# Fitting a nanobody to the strands of a superoxide dismutase domain

How does a binder grip a surface where charged side chains lie beside oily ones? Nonpolar groups gain from being covered, while charged and polar groups need new partners for the water they lose. That is the problem posed by this site, built mostly of strands, on a copper/zinc superoxide dismutase domain-containing protein from bdelloid rotifers.

The target sequence is: MPSQQDSATVRAVCGLKGGENNTIQGVIHFAQMIGMNQMKITGEIQGLPIDRKYSIHVHEFGDLTNGPVSTGNRFNPEKQVSNTSKDQTSYVGDEFGNLQVNQEGLAKIDVIDKRLTIFGPSSIIGRSVVVIDEKEEELTRVETEENKGSTTAGTNRLAAGVIGICQ

The starting binder, a nanobody of 118 residues, is: EVQLLESGGGEVQPGGSLRLSCAASGFTFSDAWMHWYRQAPGKQREWVSTINTRFSTLYAESVKGRFTISRDNAKNTLYLQMSSLRAEDTAVYYCARDEPYSWDPAVWGQGTLVTVKP

All structures and outcomes here come from computation, and none has been measured in an experiment. Residues are numbered sequentially along each chain, without an antibody scheme, and belong to the binder unless marked as the target's. Each variant is made from and compared with the parent sequence, meaning the best design up to that point.

## The binding loops around target D110 and H29

In CDR1, W33 lies against target K40, T42, D110, V111 and I112 and hydrogen bonds to that aspartate. T53 in CDR2 also bonds to target D110, while Y101 in CDR3 rests on target H29 and T42. Do W33->F, T53->S and Y101->F together improve predicted binding?

No, it declines sharply, and no reliable bound arrangement emerges. Phenylalanine cannot donate tryptophan's hydrogen bond, which may contribute, but the effects of the three edits cannot be separated here.

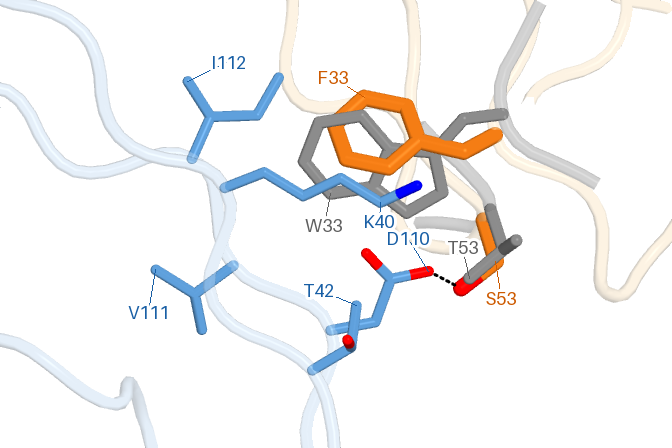
W33->F and T53->S near target K40, T42, D110, V111 and I112, with old side chains gray, new ones orange and target residues blue. In every panel, a dashed line is a polar contact in that particular model; the description keeps to bonds found in a majority of the models.

R54 in CDR2 hydrogen bonds to the backbone of target K108. Is the R54->Q variant predicted to bind more strongly or more weakly than the parent sequence?

More strongly, so the edit is carried forward. Q54 gives up the bond and only grazes target D110, so its contacts do not explain the gain.

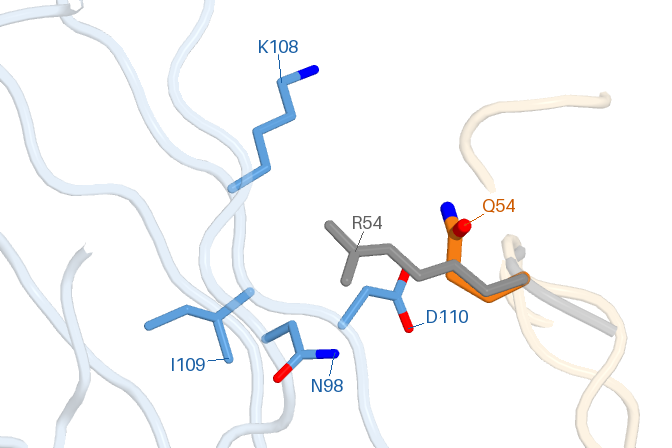
R54->Q beside target N98, K108, I109 and D110.

S56 and T57 in CDR2 just brush target I112, and Y101 leans on target H29. What should we expect from S56->Y, T57->S and Y101->G?

Probably much weaker binding, with no dependable placement on the target. Glycine removes a ring and can loosen CDR3, while tyrosine adds bulk to CDR2. Either could hurt, as could the loss of threonine's methyl group.

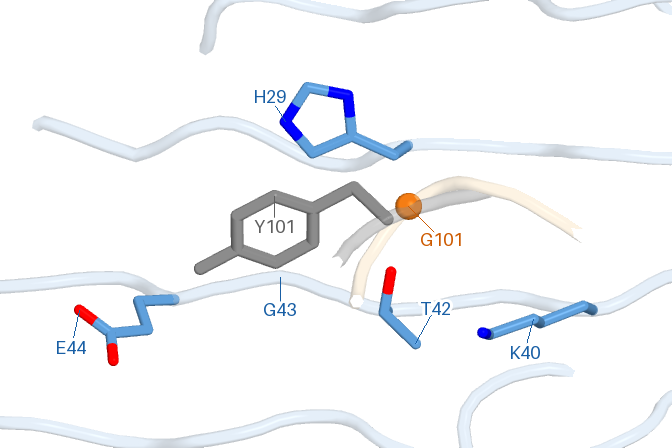
Y101->G with target H29, K40, T42, G43 and E44.

T53 both presses against target D110 and hydrogen bonds to it. Does T53->S alone improve on the parent sequence?

No, predicted binding declines. Serine keeps the hydrogen bond but loses the packing, and neighboring N52 loses its bond to the side chain of target D110. Threonine's methyl group probably helps hold this polar cluster in shape.

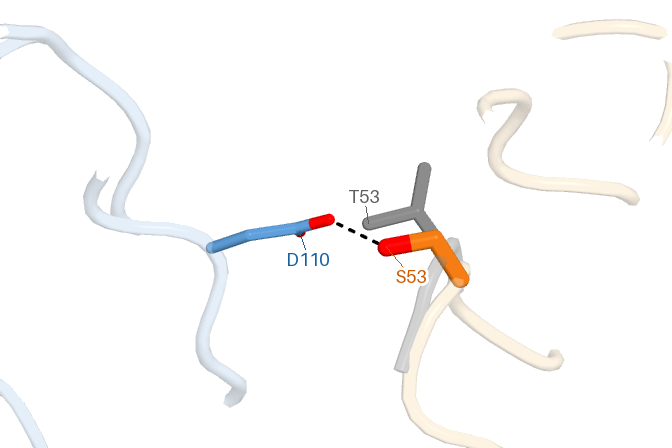
T53->S next to target D110.

## The flanks near target R11 and K108

D104 in CDR3 forms a salt bridge with target R11 and also sits near the negative charge of target D6. Is the D104->T variant a stronger or weaker binder?

Stronger, by prediction, and it becomes the parent sequence. T104 makes only glancing contact with target T9. A small neutral residue may gain more by ending the repulsion than it loses with the salt bridge, since ion pairs near water often contribute little.

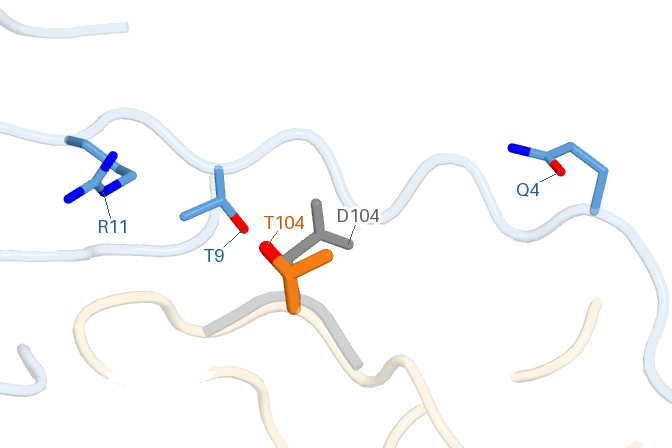
D104->T among target Q4, T9 and R11.

Q54 has only a light contact with target D110. With T104 now in place, what is the expected outcome of Q54->R?

Probably greatly diminished binding, so glutamine stays. Arginine regains its bond to the backbone of target K108, but N52 loses its bond to the side chain of target D110, and framework residue W108 leaves target P2. In this setting, those losses may outweigh the restored bond.

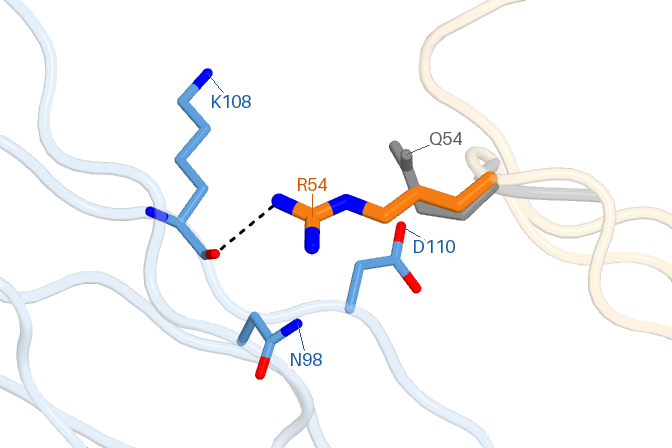
Q54->R alongside target N98, K108 and D110.

## CDR3 and CDR2 around target T9, Q38 and K40

W103 in CDR3 nestles against target M33, M36, Q38, M39 and K40, and its backbone hydrogen bonds to target T9. Compared with the parent sequence, does the W103->E version bind better?

No, computed binding falls steeply, and the binder's position becomes uncertain. Methionines and the carbon chain of a lysine suit a broad aromatic ring. Glutamate likely covers them poorly and brings a charge that is costly to bury.

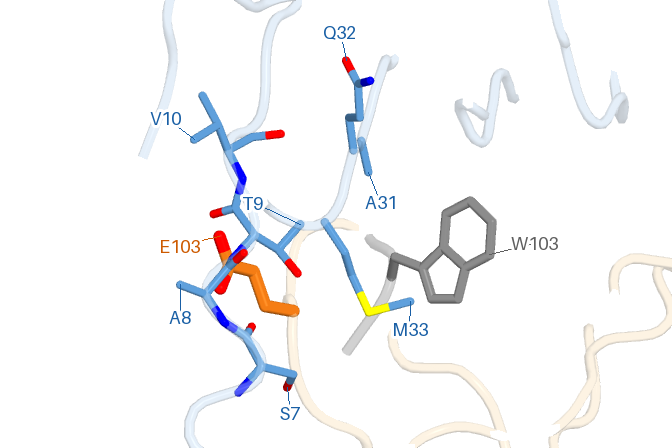
W103->E laid onto the parent sequence's pose, with target T9, A31, Q32 and M33 among the residues drawn.

T104 skims target T9. Would T104->Y make a stronger or weaker binder?

A far weaker one is predicted, without a trustworthy model of the complex. Both aspartate and threonine are accommodated here, so the much larger tyrosine may simply lack room.

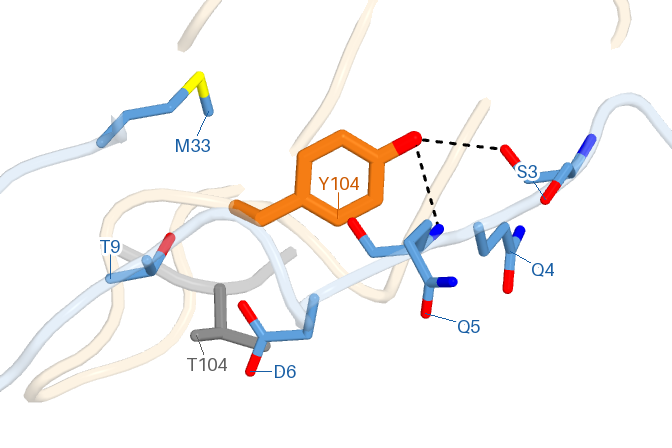
T104->Y near target S3, Q4, Q5, D6, T9 and M33.

In CDR2, N52 hydrogen bonds to the backbone and side chain of target D110, and L58 rests on target Q38 and I112. T104 still skims target T9. What is the likely result of N52->F, L58->F and T104->V?

Binding is predicted to be much poorer, and no clear docking geometry appears. Phenylalanine cannot replace asparagine's hydrogen bonds, and the added rings may crowd the surface, though no single edit can be blamed.

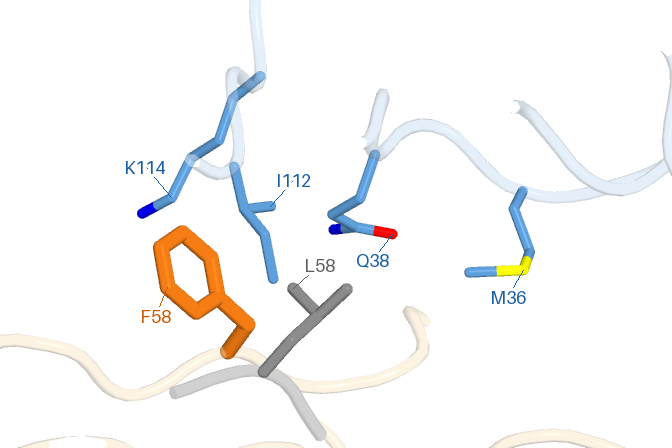
L58->F with target M36, Q38, I112 and K114.

S102 in CDR3 touches target R11 and bonds through its backbone to target K40. N52 holds target D110, and L58 covers target Q38 and I112. Is binding improved by N52->S, L58->Q and S102->D?

No, the prediction drops a long way and leaves the complex ill defined. Serine may be too short to reach its partner, glutamine may suit the nonpolar patch less well, or aspartate may be hard to bury. The combined result cannot distinguish these.

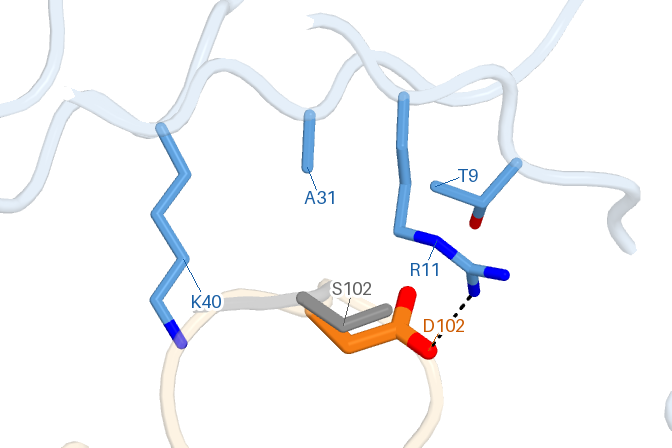
S102->D among target T9, R11, A31 and K40.

Q54 grazes target D110, its neighbor F55 has no consistent target contact, and D98 in CDR3 forms a salt bridge with target K40. Is a variant with Q54->R, F55->G and D98->L stronger or weaker than the parent sequence?

It is predicted to be stronger, and all three edits are carried forward. R54 bonds to the backbone of target K108, G55 has no lasting contact, and L98 scarcely meets target K40. Elsewhere, the backbone of P100 gains a bond to target K40. W103 gains a bond to the backbone of target A31 and contact with target Q32, while losing its backbone bond to target T9. Framework residues R45 and W47 release target P2 and M36, respectively.

Because Q54->R alone does badly in the same parent sequence, the gain appears to need one or both companion edits. Glycine may let CDR2 turn more easily, or leucine may help CDR3 settle differently.

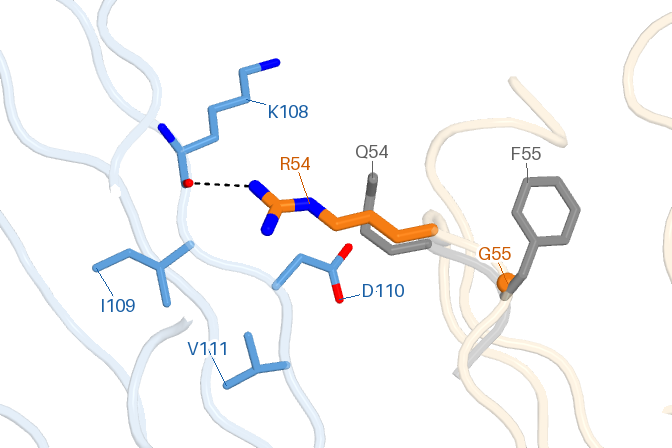
Q54->R and F55->G beside target K108, I109, D110 and V111.

## The aromatic contacts at target H29 and T42

Y101 now rests on target H29, with a backbone hydrogen bond to target R11. What should we expect of Y101->F by itself?

Probably a large loss of binding, with no convincing bound structure. Only the hydroxyl group is removed, which suggests that it matters. The contacts do not show why, since the modelled bond comes from the backbone.

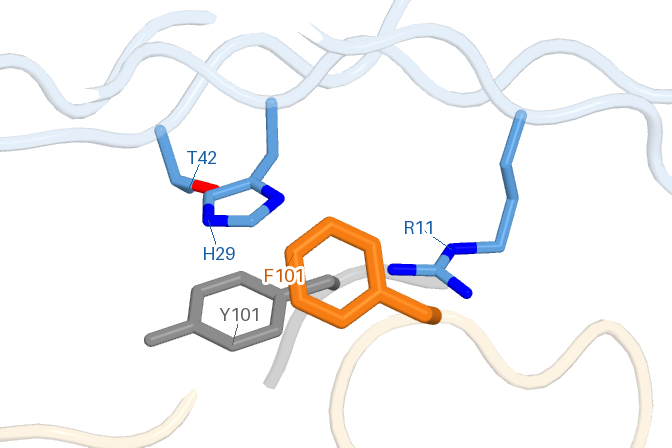
Y101->F superposed on the parent sequence's pose, with target R11, H29 and T42.

Take the same tyrosine, still engaging target H29 and R11. Does Y101->W improve binding?

No, predicted binding is far lower. Tryptophan still lies against target H29, but the backbone bond to target R11 is gone. Taken with the phenylalanine result, this suggests that the loop relies on tyrosine's particular size and polar tip.

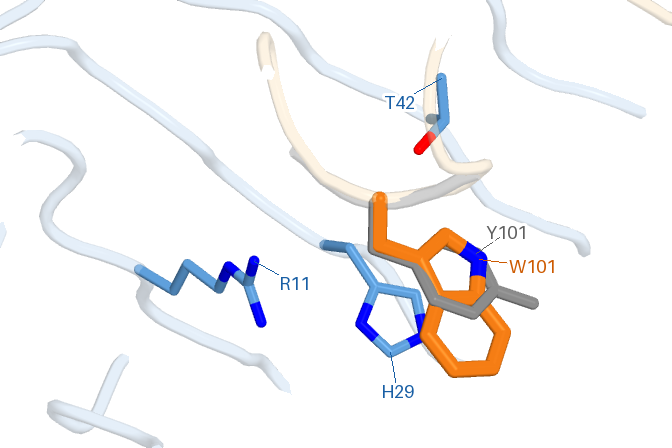
Y101->W facing target R11, H29 and T42.

W33 spans target K40, T42 and D110 through I112, bonding to the aspartate. Y101 engages target H29 and R11, and the backbone of S102 bonds to target K40. Do W33->D, Y101->T and S102->E give a stronger or weaker binder?

Much weaker, according to the computation, which cannot place the binder with confidence. Two aromatic surfaces disappear, and an acid arrives near target D110. Lost packing and charge repulsion are both plausible causes.

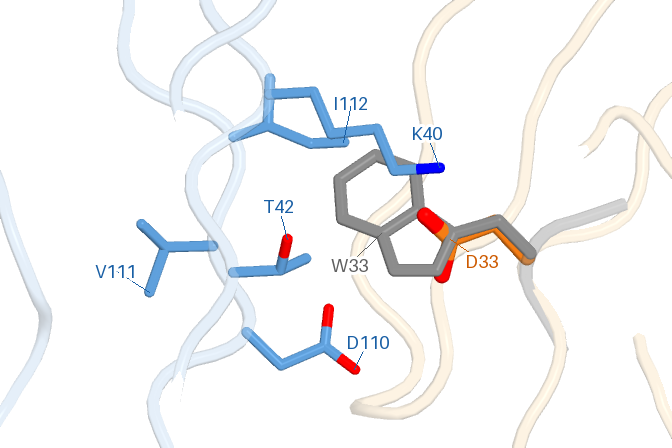
W33->D laid onto the parent sequence's pose, near target K40, T42, D110, V111 and I112.

Consider W33 alone, lying across the target's strands with its ring nitrogen bonded to target D110. What is the expected effect of W33->Y?

Probably severely reduced binding, and the bound geometry is unresolved. Tyrosine is also aromatic and can donate a hydrogen bond, but its ring is smaller and its donor sits elsewhere. It likely cannot provide the coverage and the bond at once.

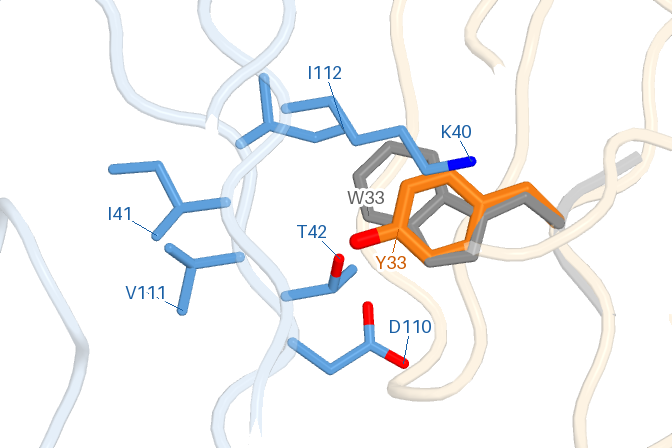
W33->Y overlaid on the parent sequence's pose, with target K40, I41, T42, D110, V111 and I112.

## The target strands bearing K108 and A31

R54, now beside G55, reaches the backbone of target K108. Does the R54->L version improve on the parent sequence?

No, modelled binding declines greatly. Leucine cannot make that hydrogen bond and only brushes target D110, although T53 gains a backbone bond to the same aspartate. Arginine's bond may be valuable in this setting. Yet glutamine beats arginine when F55 and D98 are present, so the preference seems to depend on the surrounding sequence.

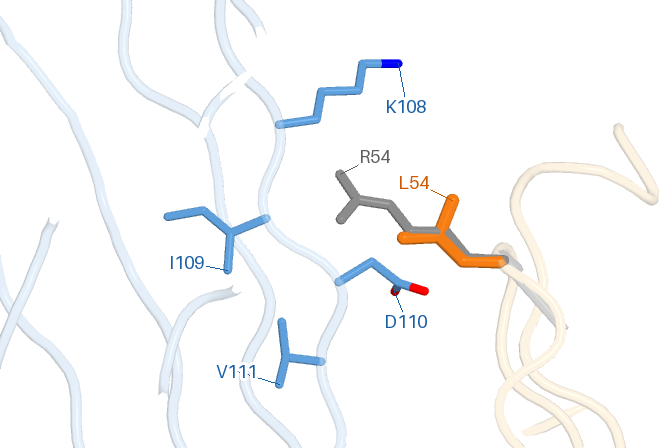
R54->L near target K108, I109, D110 and V111.

R54 bonds to the backbone of target K108, and the backbone of S102 to target K40. W103 bonds to the backbone of target A31 and lies against target A31 through M33 and Q38 through K40. Is a variant with R54->K, S102->V and W103->S stronger or weaker?

Far weaker in the prediction, and it docks differently. K54 has no stable contact, V102 grazes target G120 and S123, and S103 touches target P121 and bonds to its backbone. Losing the tryptophan could release CDR3 from its site, in keeping with W103->E, but the other edits may contribute.

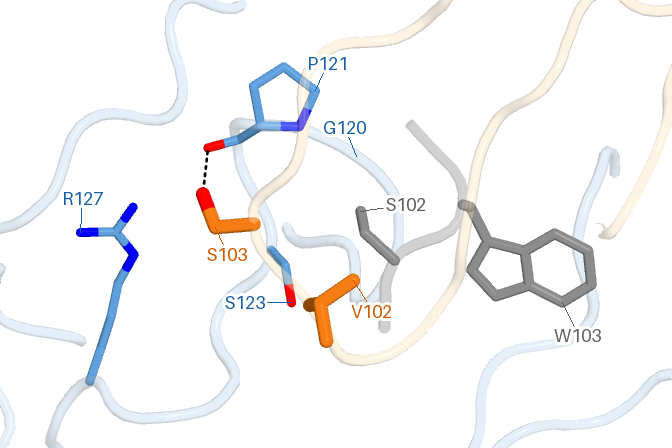
W103->S and S102->V, with the old binder laid onto the variant's pose, near target G120, P121, S123 and R127.

T53 sits against target D110 and hydrogen bonds to it. What outcome should we expect from T53->W?

Probably heavily diminished binding, with no credible docked arrangement. Tryptophan removes the hydroxyl and is likely too large for the space. Since the smaller serine also falls short, threonine appears to offer both the size and the chemistry that fit.

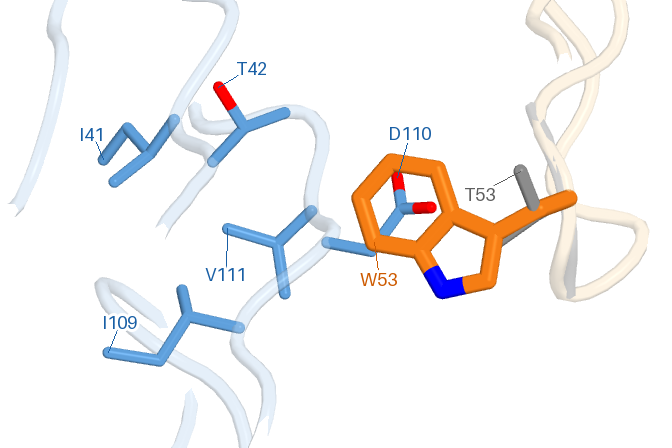
T53->W placed on the parent sequence's pose, with target I41, T42, I109, D110 and V111.

## The interface as a whole

The best design is the variant made with Q54->R, F55->G and D98->L. Because position 54 returns to arginine, it differs from the start by F55->G, D98->L and D104->T. Its predicted binding is far better than that of the start, and its interface is modelled with confidence.

Its sequence is: EVQLLESGGGEVQPGGSLRLSCAASGFTFSDAWMHWYRQAPGKQREWVSTINTRGSTLYAESVKGRFTISRDNAKNTLYLQMSSLRAEDTAVYYCARLEPYSWTPAVWGQGTLVTVKP

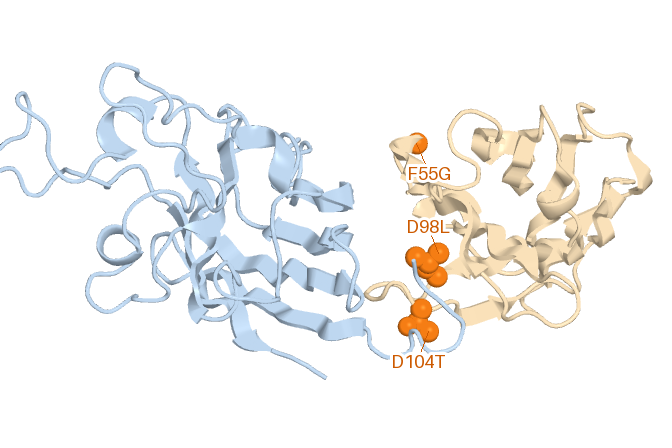
The whole final complex, with the target pale blue, the binder pale orange and the side chains that differ from the start as orange spheres.

The predictions favor a binder built around three specific aromatic residues. W33 covers the strands and bonds to target D110, Y101 rests on target H29, and W103 fills the patch around target A31, M33 and M39. Even other aromatics fare poorly at positions 33 and 101.

Around these rings, the favored design uses compact polar side chains, N52 and T53, to hold target D110, while the backbones of E99, P100 and S102 bond to target K40. L58 gives nonpolar cover to target Q38 and I112, and framework W47 meets target M1 and P2. Arginine is favored at position 54 in the company of G55 and L98, whereas glutamine does better without them. Position 104 does best with small, neutral threonine.

The predictions argue against bulky rings at positions 53 and 104, against replacing the aromatic anchors with small or acidic residues, and against an acid close to target D6. They also give no reason to keep a salt bridge for its own sake, since the best design does without those to target R11 and K40 and meets both residues with backbone hydrogen bonds.